Biochemist: An arginine on one of the target's loops meets both the aromatic and the acidic side chains of this nanobody. What are the two proteins?

The target, a peptidoglycan DD-metalloendopeptidase family protein from Flavobacteriaceae: MLANFEQNKGSLPWPVSGIITRKYGIQPHPTFSGIKINSPGLHIVTKAKTDAKSIFNGKILALQSHSGGKKSVLIQHGSYISSYNNLESVYVKKGDIIKTGDKVGKVFTDKISGKTTLLFILSKNINRLNPAKWIRTN

The starting nanobody: QVQLVESGGGLVQAGGSLRLSCAASGSISIVFFEGWYRQAPGKQRELVAAIGILGKIQYADSVKGRFTLSRDNAKNTVYLQMNSLKPEDTAVYYCNVESIGGYWGQGTQVTVSS

Folding the sequences together gives this model.
């Protein structure tokens, strides 16, 4: 693990073990032909009751609660921000210092689909980034 | 659920000033960045100015020193002060807010006559 975030491009750990079911950016809708979607990050399907973990050392920038019991955590890594969305509970508070691999929160399991999916978003300043280019290849 | 309402556009002579406002109606969760883009007829939409969640502002080179982006958190409003306007600044200006999803205003026309 190199000292700054940018030097670790392509080598960062995954926030959860799982399968990418939605890629970053504009892509065909998986079900409805002729429709396109624009994903702000990755959808990673994982096992129920799985904890999302920080991809790098940082500071908890913000927490948010949404309808349906869903929560989001934002972690600042210098000029980069990683966002861990679709959590059912969180282990952190705003201002906490966090290390690579530390638990951030438990991923929400959708009651209807039964799927446990993390929405993972990465940005630098005003630019969204494709997280798949930053996390290690499997 | 969220609507962005731009105001402040219009017709102005070269060298003049305009102030654009973008007010959000509704609740936006976490804002990653917000600002202004513009599009002249037959051209691609381009960034004018935007501010990220950490407070850093980026300007297009063509407007640097003439335009100033600011935010009033109490009013949930983003402003673009446009000074020393030139005919090439003529365009439709769009407010953009990037949260988990992206939101765009309908656009406001700015026309700079020579």
């Amino acid at each position: 693990m190199l000292a700054n975030f940018e030097q670790n491009k392509g080598s960062l750990p995954w926030p959860v073990s799982g399968i990418i079911t939605r890629k970053y950016g504009i892509q065909p809708h998986p079900t409805f032909s002729g429709i396109k979607i624009n994903s702000p990050g990755l959808h990673i399907v994982t096992k129920a009751k799985t904890d999302a973990k920080s991809i790098f050392n940082g500071k908890i920038l913000a927490l948010q609660s949404h309808s349906g019991g869903k929560k989001s955590v934002l972690i600042q890594h210098g000029s980069y921000i990683s966002s861990y969305n679709n959590l059912e509970s969180v282990y952190v508070k705003k201002g906490d210092i966090i290390k690579t691999g530390d638990k951030v929160g438990k991923v929400f399991t959708d009651k209807i689909s039964g799927k446990t999916t993390l929405l993972f978003i990465l940005s630098k300043n005003i630019n969204r980034l494709n997280p798949a280019k930053w996390i290690r290849t499997n | 659920q969220v609507q962005l309402v731009e105001s402040g556009g219009g017709l102005v002579q070269a060298g003049g000033s305009l102030r654009l406002s973008c007010a959000a109606s509704g609740s936006i969760s976490i804002v990653f960045f917000e600002g202004w883009y513009r599009q002249a007829p037959g051209k691609q939409r381009e960034l004018v100015a935007a501010i990220g969640i950490l407070g850093k502002i980026q300007y297009a080179d063509s407007v640097k020193g003439r335009f100033t982006l600011s935010r009033d958190n109490a009013k949930n409003t983003v402003y673009l002060q446009m000074n020393s306007l030139k005919p090439e600044d003529t365009a439709v200006y769009y407010c953009n807010v990037e949260s988990i999803g992206g939101y765009w205003g309908q656009g406001t026309q700015v026309t700079v006559s020579s």

Structural biologist: That arginine is R128, numbering sequentially along each chain. It lies beside I126, while neighboring strands display L61, L74 and I81. All structures and binding outcomes here are computed from models, not measured. Each step is compared with the parent, the best design so far.

Biochemist: The first step is L54E with I100V. The binder's L54, in CDR2, contacts target L61, Q76, S79 and I81, while I100, in CDR3, only grazes the target. Is binding predicted to strengthen or weaken?

Structural biologist: To weaken sharply, with no reliable pose to inspect. A charge against the hydrophobic L61 and I81 is a plausible cause, though the shorter valine may contribute.

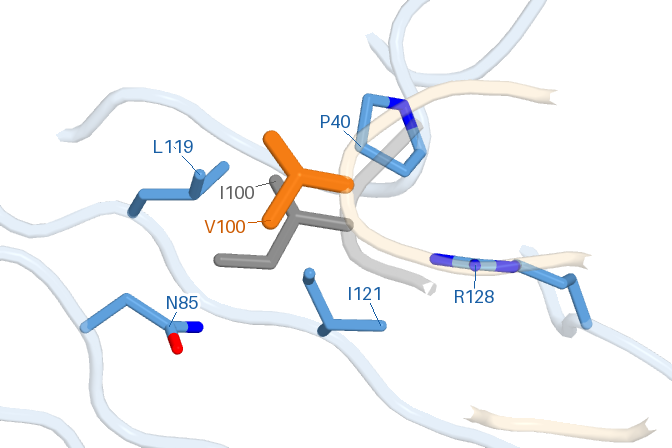
I100V overlaid on the parent's pose near target N85, I121 and R128, with the old side chain gray, the new one orange and the target blue. Throughout, dashed lines are the polar contacts of just the one model drawn; the text goes by what most predictions agree on, which may be fewer bonds.

Biochemist: Next come I53Y and E98M. The binder's I53 rests against target L61 and I81, and E98 forms a salt bridge with R128. Do these strengthen predicted binding?

Structural biologist: No, it gets weaker, and the placement is uncertain. Methionine cannot form a salt bridge, and tyrosine may fit poorly where isoleucine sat.

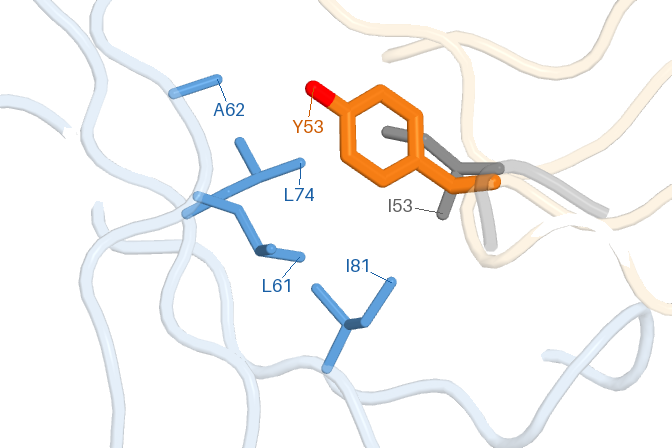
I53Y with target L61, A62, L74 and I81.

Biochemist: Is a variant with I53S and E98D, at those same positions, expected to be a stronger binder?

Structural biologist: No, a much weaker one, with no dependable pose. Serine gives up hydrophobic surface, and aspartate, though still negative, may be too short to reach R128.

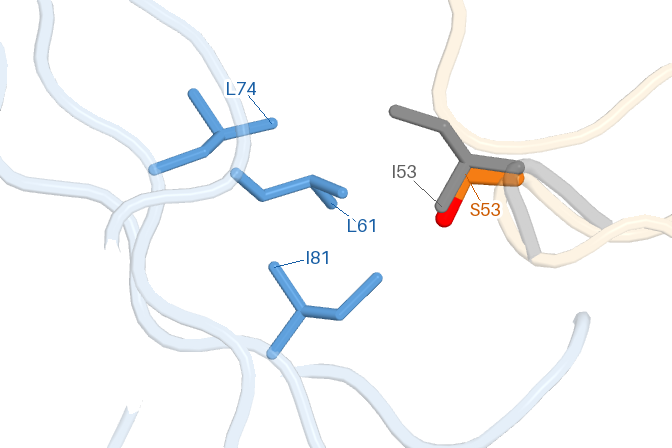
I53S overlaid on the parent's pose near target L61, L74 and I81.

Biochemist: L54K changes the leucine beside target L61 and I81, and G101D changes a CDR3 glycine with no steady contact. True or false: this would outperform the parent in predicted binding.

Structural biologist: False, it would fall far short, and the model cannot settle on a pose. Both charges at 54 have now fared badly, suggesting a hydrophobic preference, although each came with another mutation.

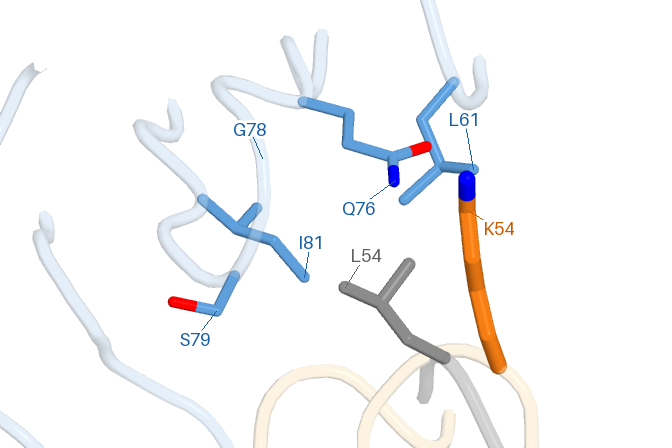
L54K overlaid on the parent's pose near target L61, Q76, S79 and I81.

Biochemist: The binder's G52 brushes target N125 and I126, and I100 lies loosely near N85, I121 and R128. Does G52L with I100Y represent a predicted improvement?

Structural biologist: No, a large regression, with the binding mode unresolved. Both mutations add bulk, and a light contact need not mean there is room to fill.

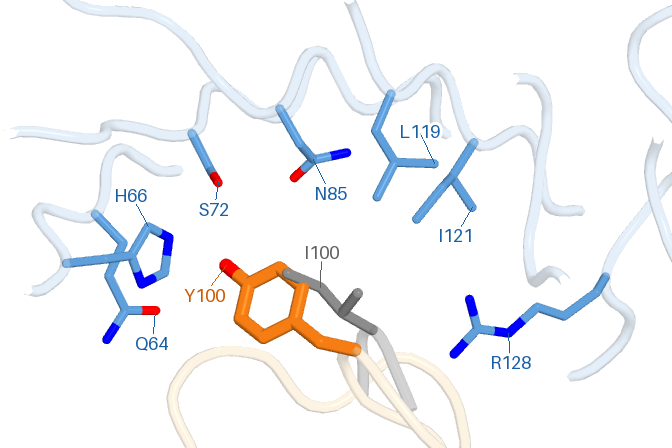
I100Y overlaid on the parent's pose near target H66, N85, I121 and R128.

Biochemist: A50G trims a binder residue touching target I126, and E98D shortens the partner of R128. Is the prediction stronger or weaker binding?

Structural biologist: Weaker, and no trustworthy pose emerges. Aspartate has now appeared in two losing pairs, consistent with a need for glutamate's reach, but losing the alanine methyl could also matter.

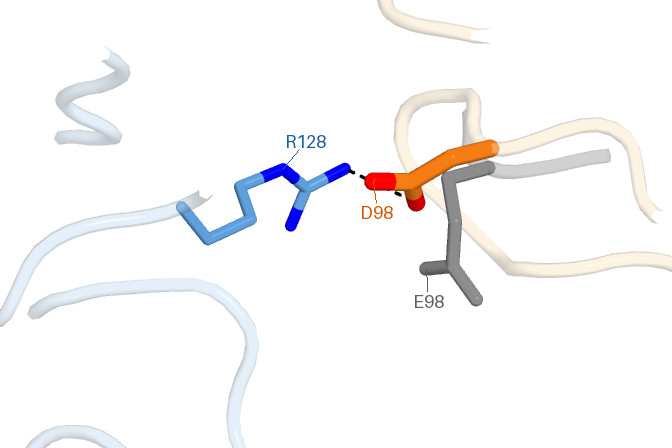
E98D with target R128.

Biochemist: Now F33W and S99A. The binder's F33, in CDR1, lies against target I126 and R128, and S99 makes a backbone hydrogen bond to R128. Does modelled binding strengthen?

Structural biologist: Yes, it does, and this becomes the parent. W33 keeps both contacts and adds N127, though binder I53 loses I81. A99 retains the backbone bond, which needs no serine hydroxyl. Either mutation could supply the gain.

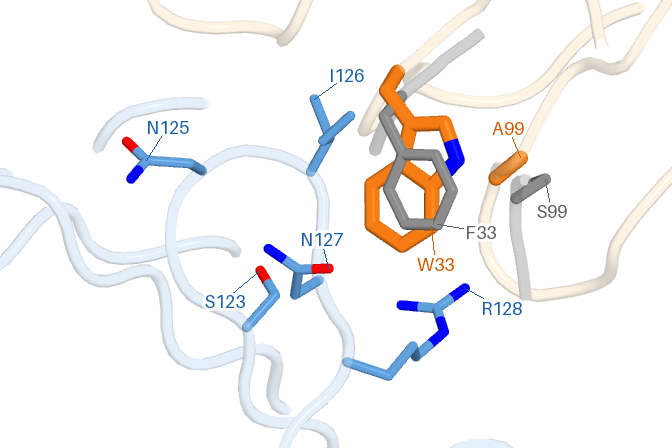
F33W and S99A with target N125, I126, N127 and R128.

Biochemist: Does A50S with A99V, changing the alanines that meet target I126 and R128, give a stronger predicted binder?

Structural biologist: No, a far weaker one that cannot be placed reliably. Serine brings a polar group to a hydrophobic contact, and branched valine may disturb the CDR3 backbone.

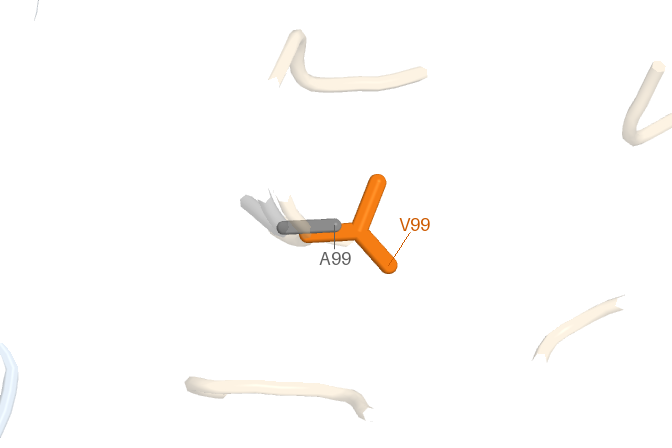
A99V, with no target residue close enough to be drawn.

Biochemist: The binder's I28, in CDR1, only skims target Q64, and G52 skims I126. True or false: I28T with G52S would beat the parent computationally.

Structural biologist: True, it would, and both mutations carry forward. T28 makes a backbone hydrogen bond to Q64, while S52 lightly touches N125 and I126. Small polar residues may help position these loops, though their separate contributions are unknown.

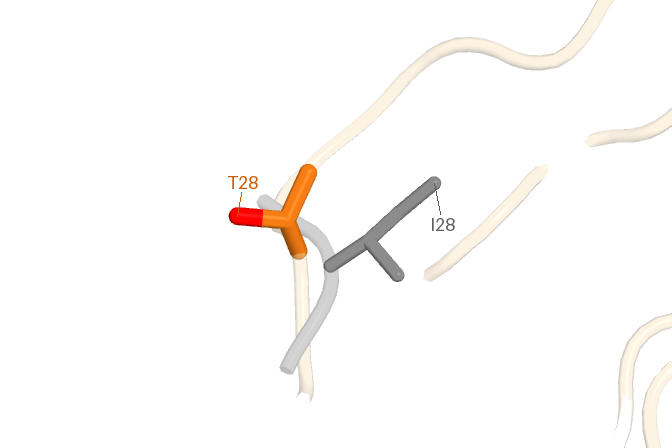
I28T, with no target residue close enough to be drawn.

Biochemist: The binder's I30 now contacts target A62, L63, Q64 and L74, with a backbone bond to Q64, and I53 touches L61. Is I30L with I53F a predicted improvement?

Structural biologist: No, a severe regression, with no credible pose. Both replacements are hydrophobic, so shape may matter here, perhaps the branching of isoleucine close to the backbone.

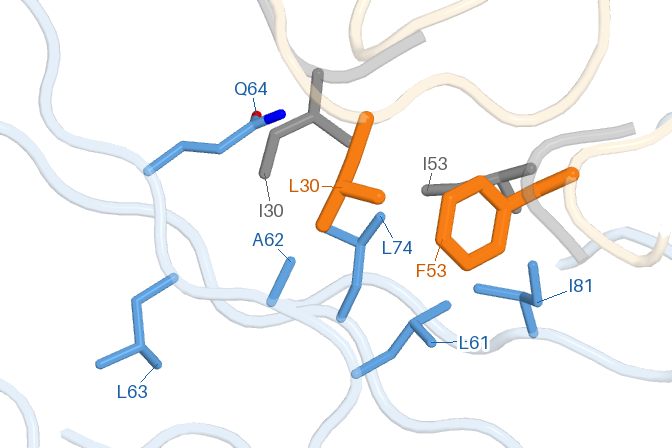
I30L and I53F with target L61, Q64, L74 and I81.

Biochemist: Next are F32L and W33F. The binder's F32 sits against target L74, S83 and I121, and W33 against I126, N127 and R128. Which way is binding predicted to move?

Structural biologist: It strengthens greatly, making this the parent. L32 contacts L74 and I81, and the restored F33 keeps the tryptophan's partners. Binder G101 gains a backbone bond to R128, although I30 loses L63 and L74. The smaller pair may let the loops seat better, and tryptophan is evidently dispensable.

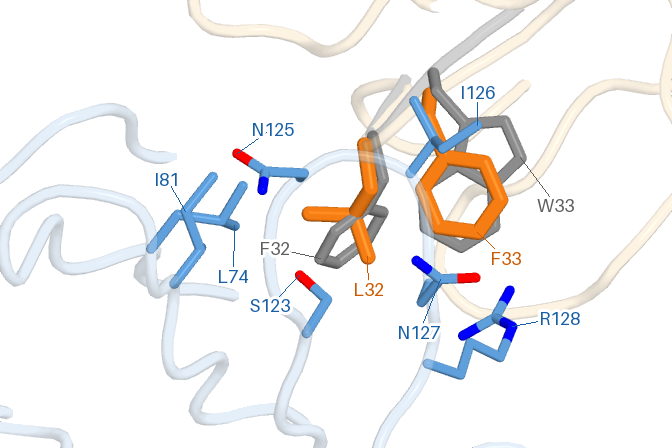
F32L and W33F with target L74, I81, I126, N127 and R128.

Biochemist: L32M changes that contact with target L74 and I81, and I51W enlarges a CDR2 residue that hardly reaches I126. Do they strengthen computed binding?

Structural biologist: No, it gets much weaker. Both positions keep their contacts and binder L54 gains S79, but E98 no longer nestles against R128 and G101 loses its bond there. The bulky tryptophan or flexible methionine may shift the loops indirectly.

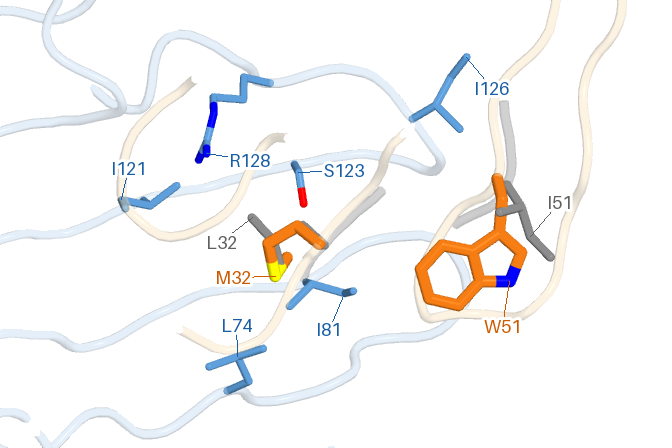
L32M and I51W with target L74, I81, I126 and R128.

Biochemist: The binder's T28 bonds to target Q64 through the backbone, and L54 covers L61, Q76 and I81. Is T28L with L54S expected to bind more strongly?

Structural biologist: No, much more weakly. L28 keeps the bond and binder I30 regains L74, but S54 merely grazes Q76. Lost hydrophobic contact is the likelier cause, in line with the charged replacements at 54.

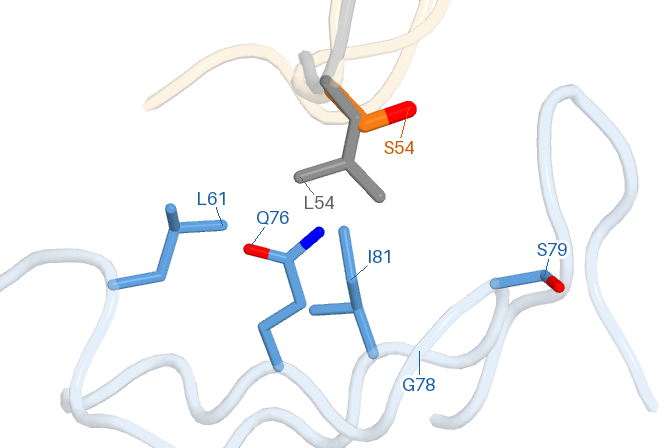
L54S with target L61, Q76, S79 and I81.

Biochemist: The binder's S52 now rests against target N125, and E98 lies along R128, forming the salt bridge. True or false: S52K with E98T would outperform the parent in the models.

Structural biologist: False, it would underperform badly, and its pose is uncertain. Threonine cannot supply the charge, and lysine, like leucine earlier, may be too large for position 52.

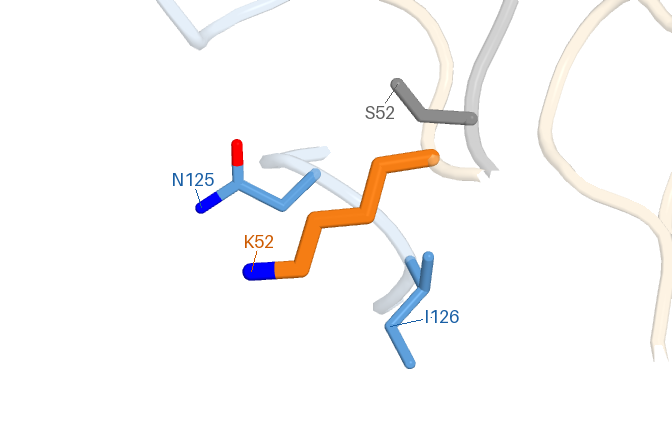
S52K overlaid on the parent's pose near target N125 and I126.

Biochemist: F33N replaces the ring against target I126, N127 and R128, and S52G removes the side chain beside N125. Is that a predicted improvement?

Structural biologist: No, a major regression. N33 touches I126 and hydrogen-bonds to its backbone but leaves N127 and R128. G52 only brushes I126, and although binder I30 regains L63, G101 loses its bond to R128. The new polar contact probably cannot repay the lost packing.

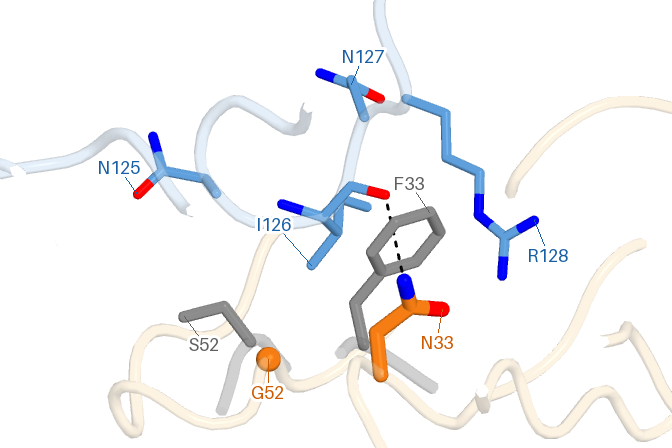
F33N and S52G with target N125, I126, N127 and R128.

Biochemist: F33Y adds a hydroxyl to that ring. It comes with I100T, where the isoleucine now contacts target N85 and I121 and makes a backbone bond to R128. Is binding predicted to strengthen or weaken?

Structural biologist: To weaken greatly. Y33 keeps the ring's contacts and adds a hydrogen bond to the R128 backbone, and binder I30 regains L74. However, T100 makes only glancing contacts, and both it and G101 lose their backbone bonds to R128. Threonine may be too small and polar to hold CDR3 in place, or the tyrosine may displace the loop.

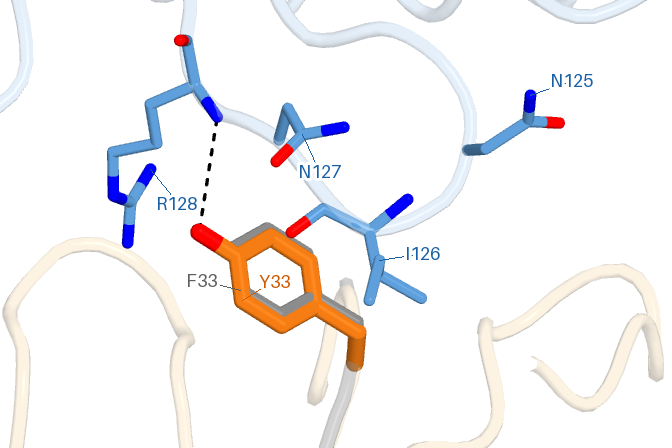
F33Y with target N125, I126, N127 and R128.

Biochemist: Which design comes out best overall?

Structural biologist: The parent from step eleven, carrying I28T, F32L, G52S and S99A. It is predicted to bind far better than the start, and its interface is modelled with confidence.

Its sequence: QVQLVESGGGLVQAGGSLRLSCAASGSTSIVLFEGWYRQAPGKQRELVAAISILGKIQYADSVKGRFTLSRDNAKNTVYLQMNSLKPEDTAVYYCNVEAIGGYWGQGTQVTVSS

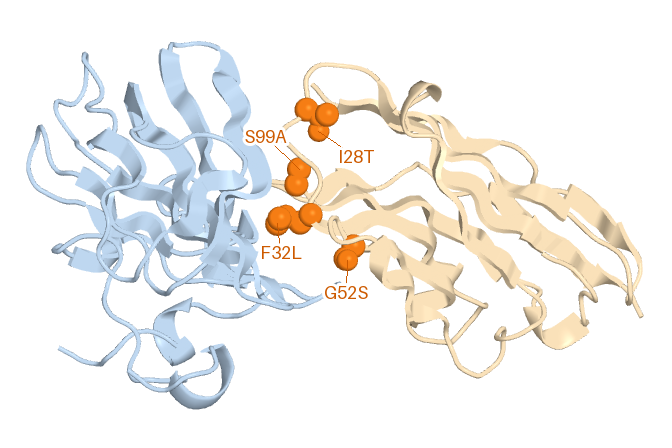
The final complex, with the target pale blue, the binder pale orange and side chains that differ from the start as orange spheres.

Biochemist: So what does this target want from a binder?

Structural biologist: Mutations came in pairs, so individual preferences are inferences. The predictions favor surrounding target R128 with a phenylalanine at binder position 33, a glutamate at 98 and backbone hydrogen bonds from 99 through 101. That stretch does best with alanine, isoleucine and glycine, the isoleucine reaching target N85 and I121.

They also favor aliphatic side chains on the strands: binder L32 against target L74 and I81, I53 against L61, and L54 against L61 and I81. Binder T28 and I30 hold target Q64 through backbone bonds, L47, A50 and Q58 gather around target I126, and a small serine at 52 meets N125.

The predictions disfavor charged or small polar residues at 54, aromatics or serine at 53, bulk at 51 or 52, and shortening or neutralizing E98. Above all, they discourage buying a new hydrogen bond at the expense of hydrophobic packing or the network around R128.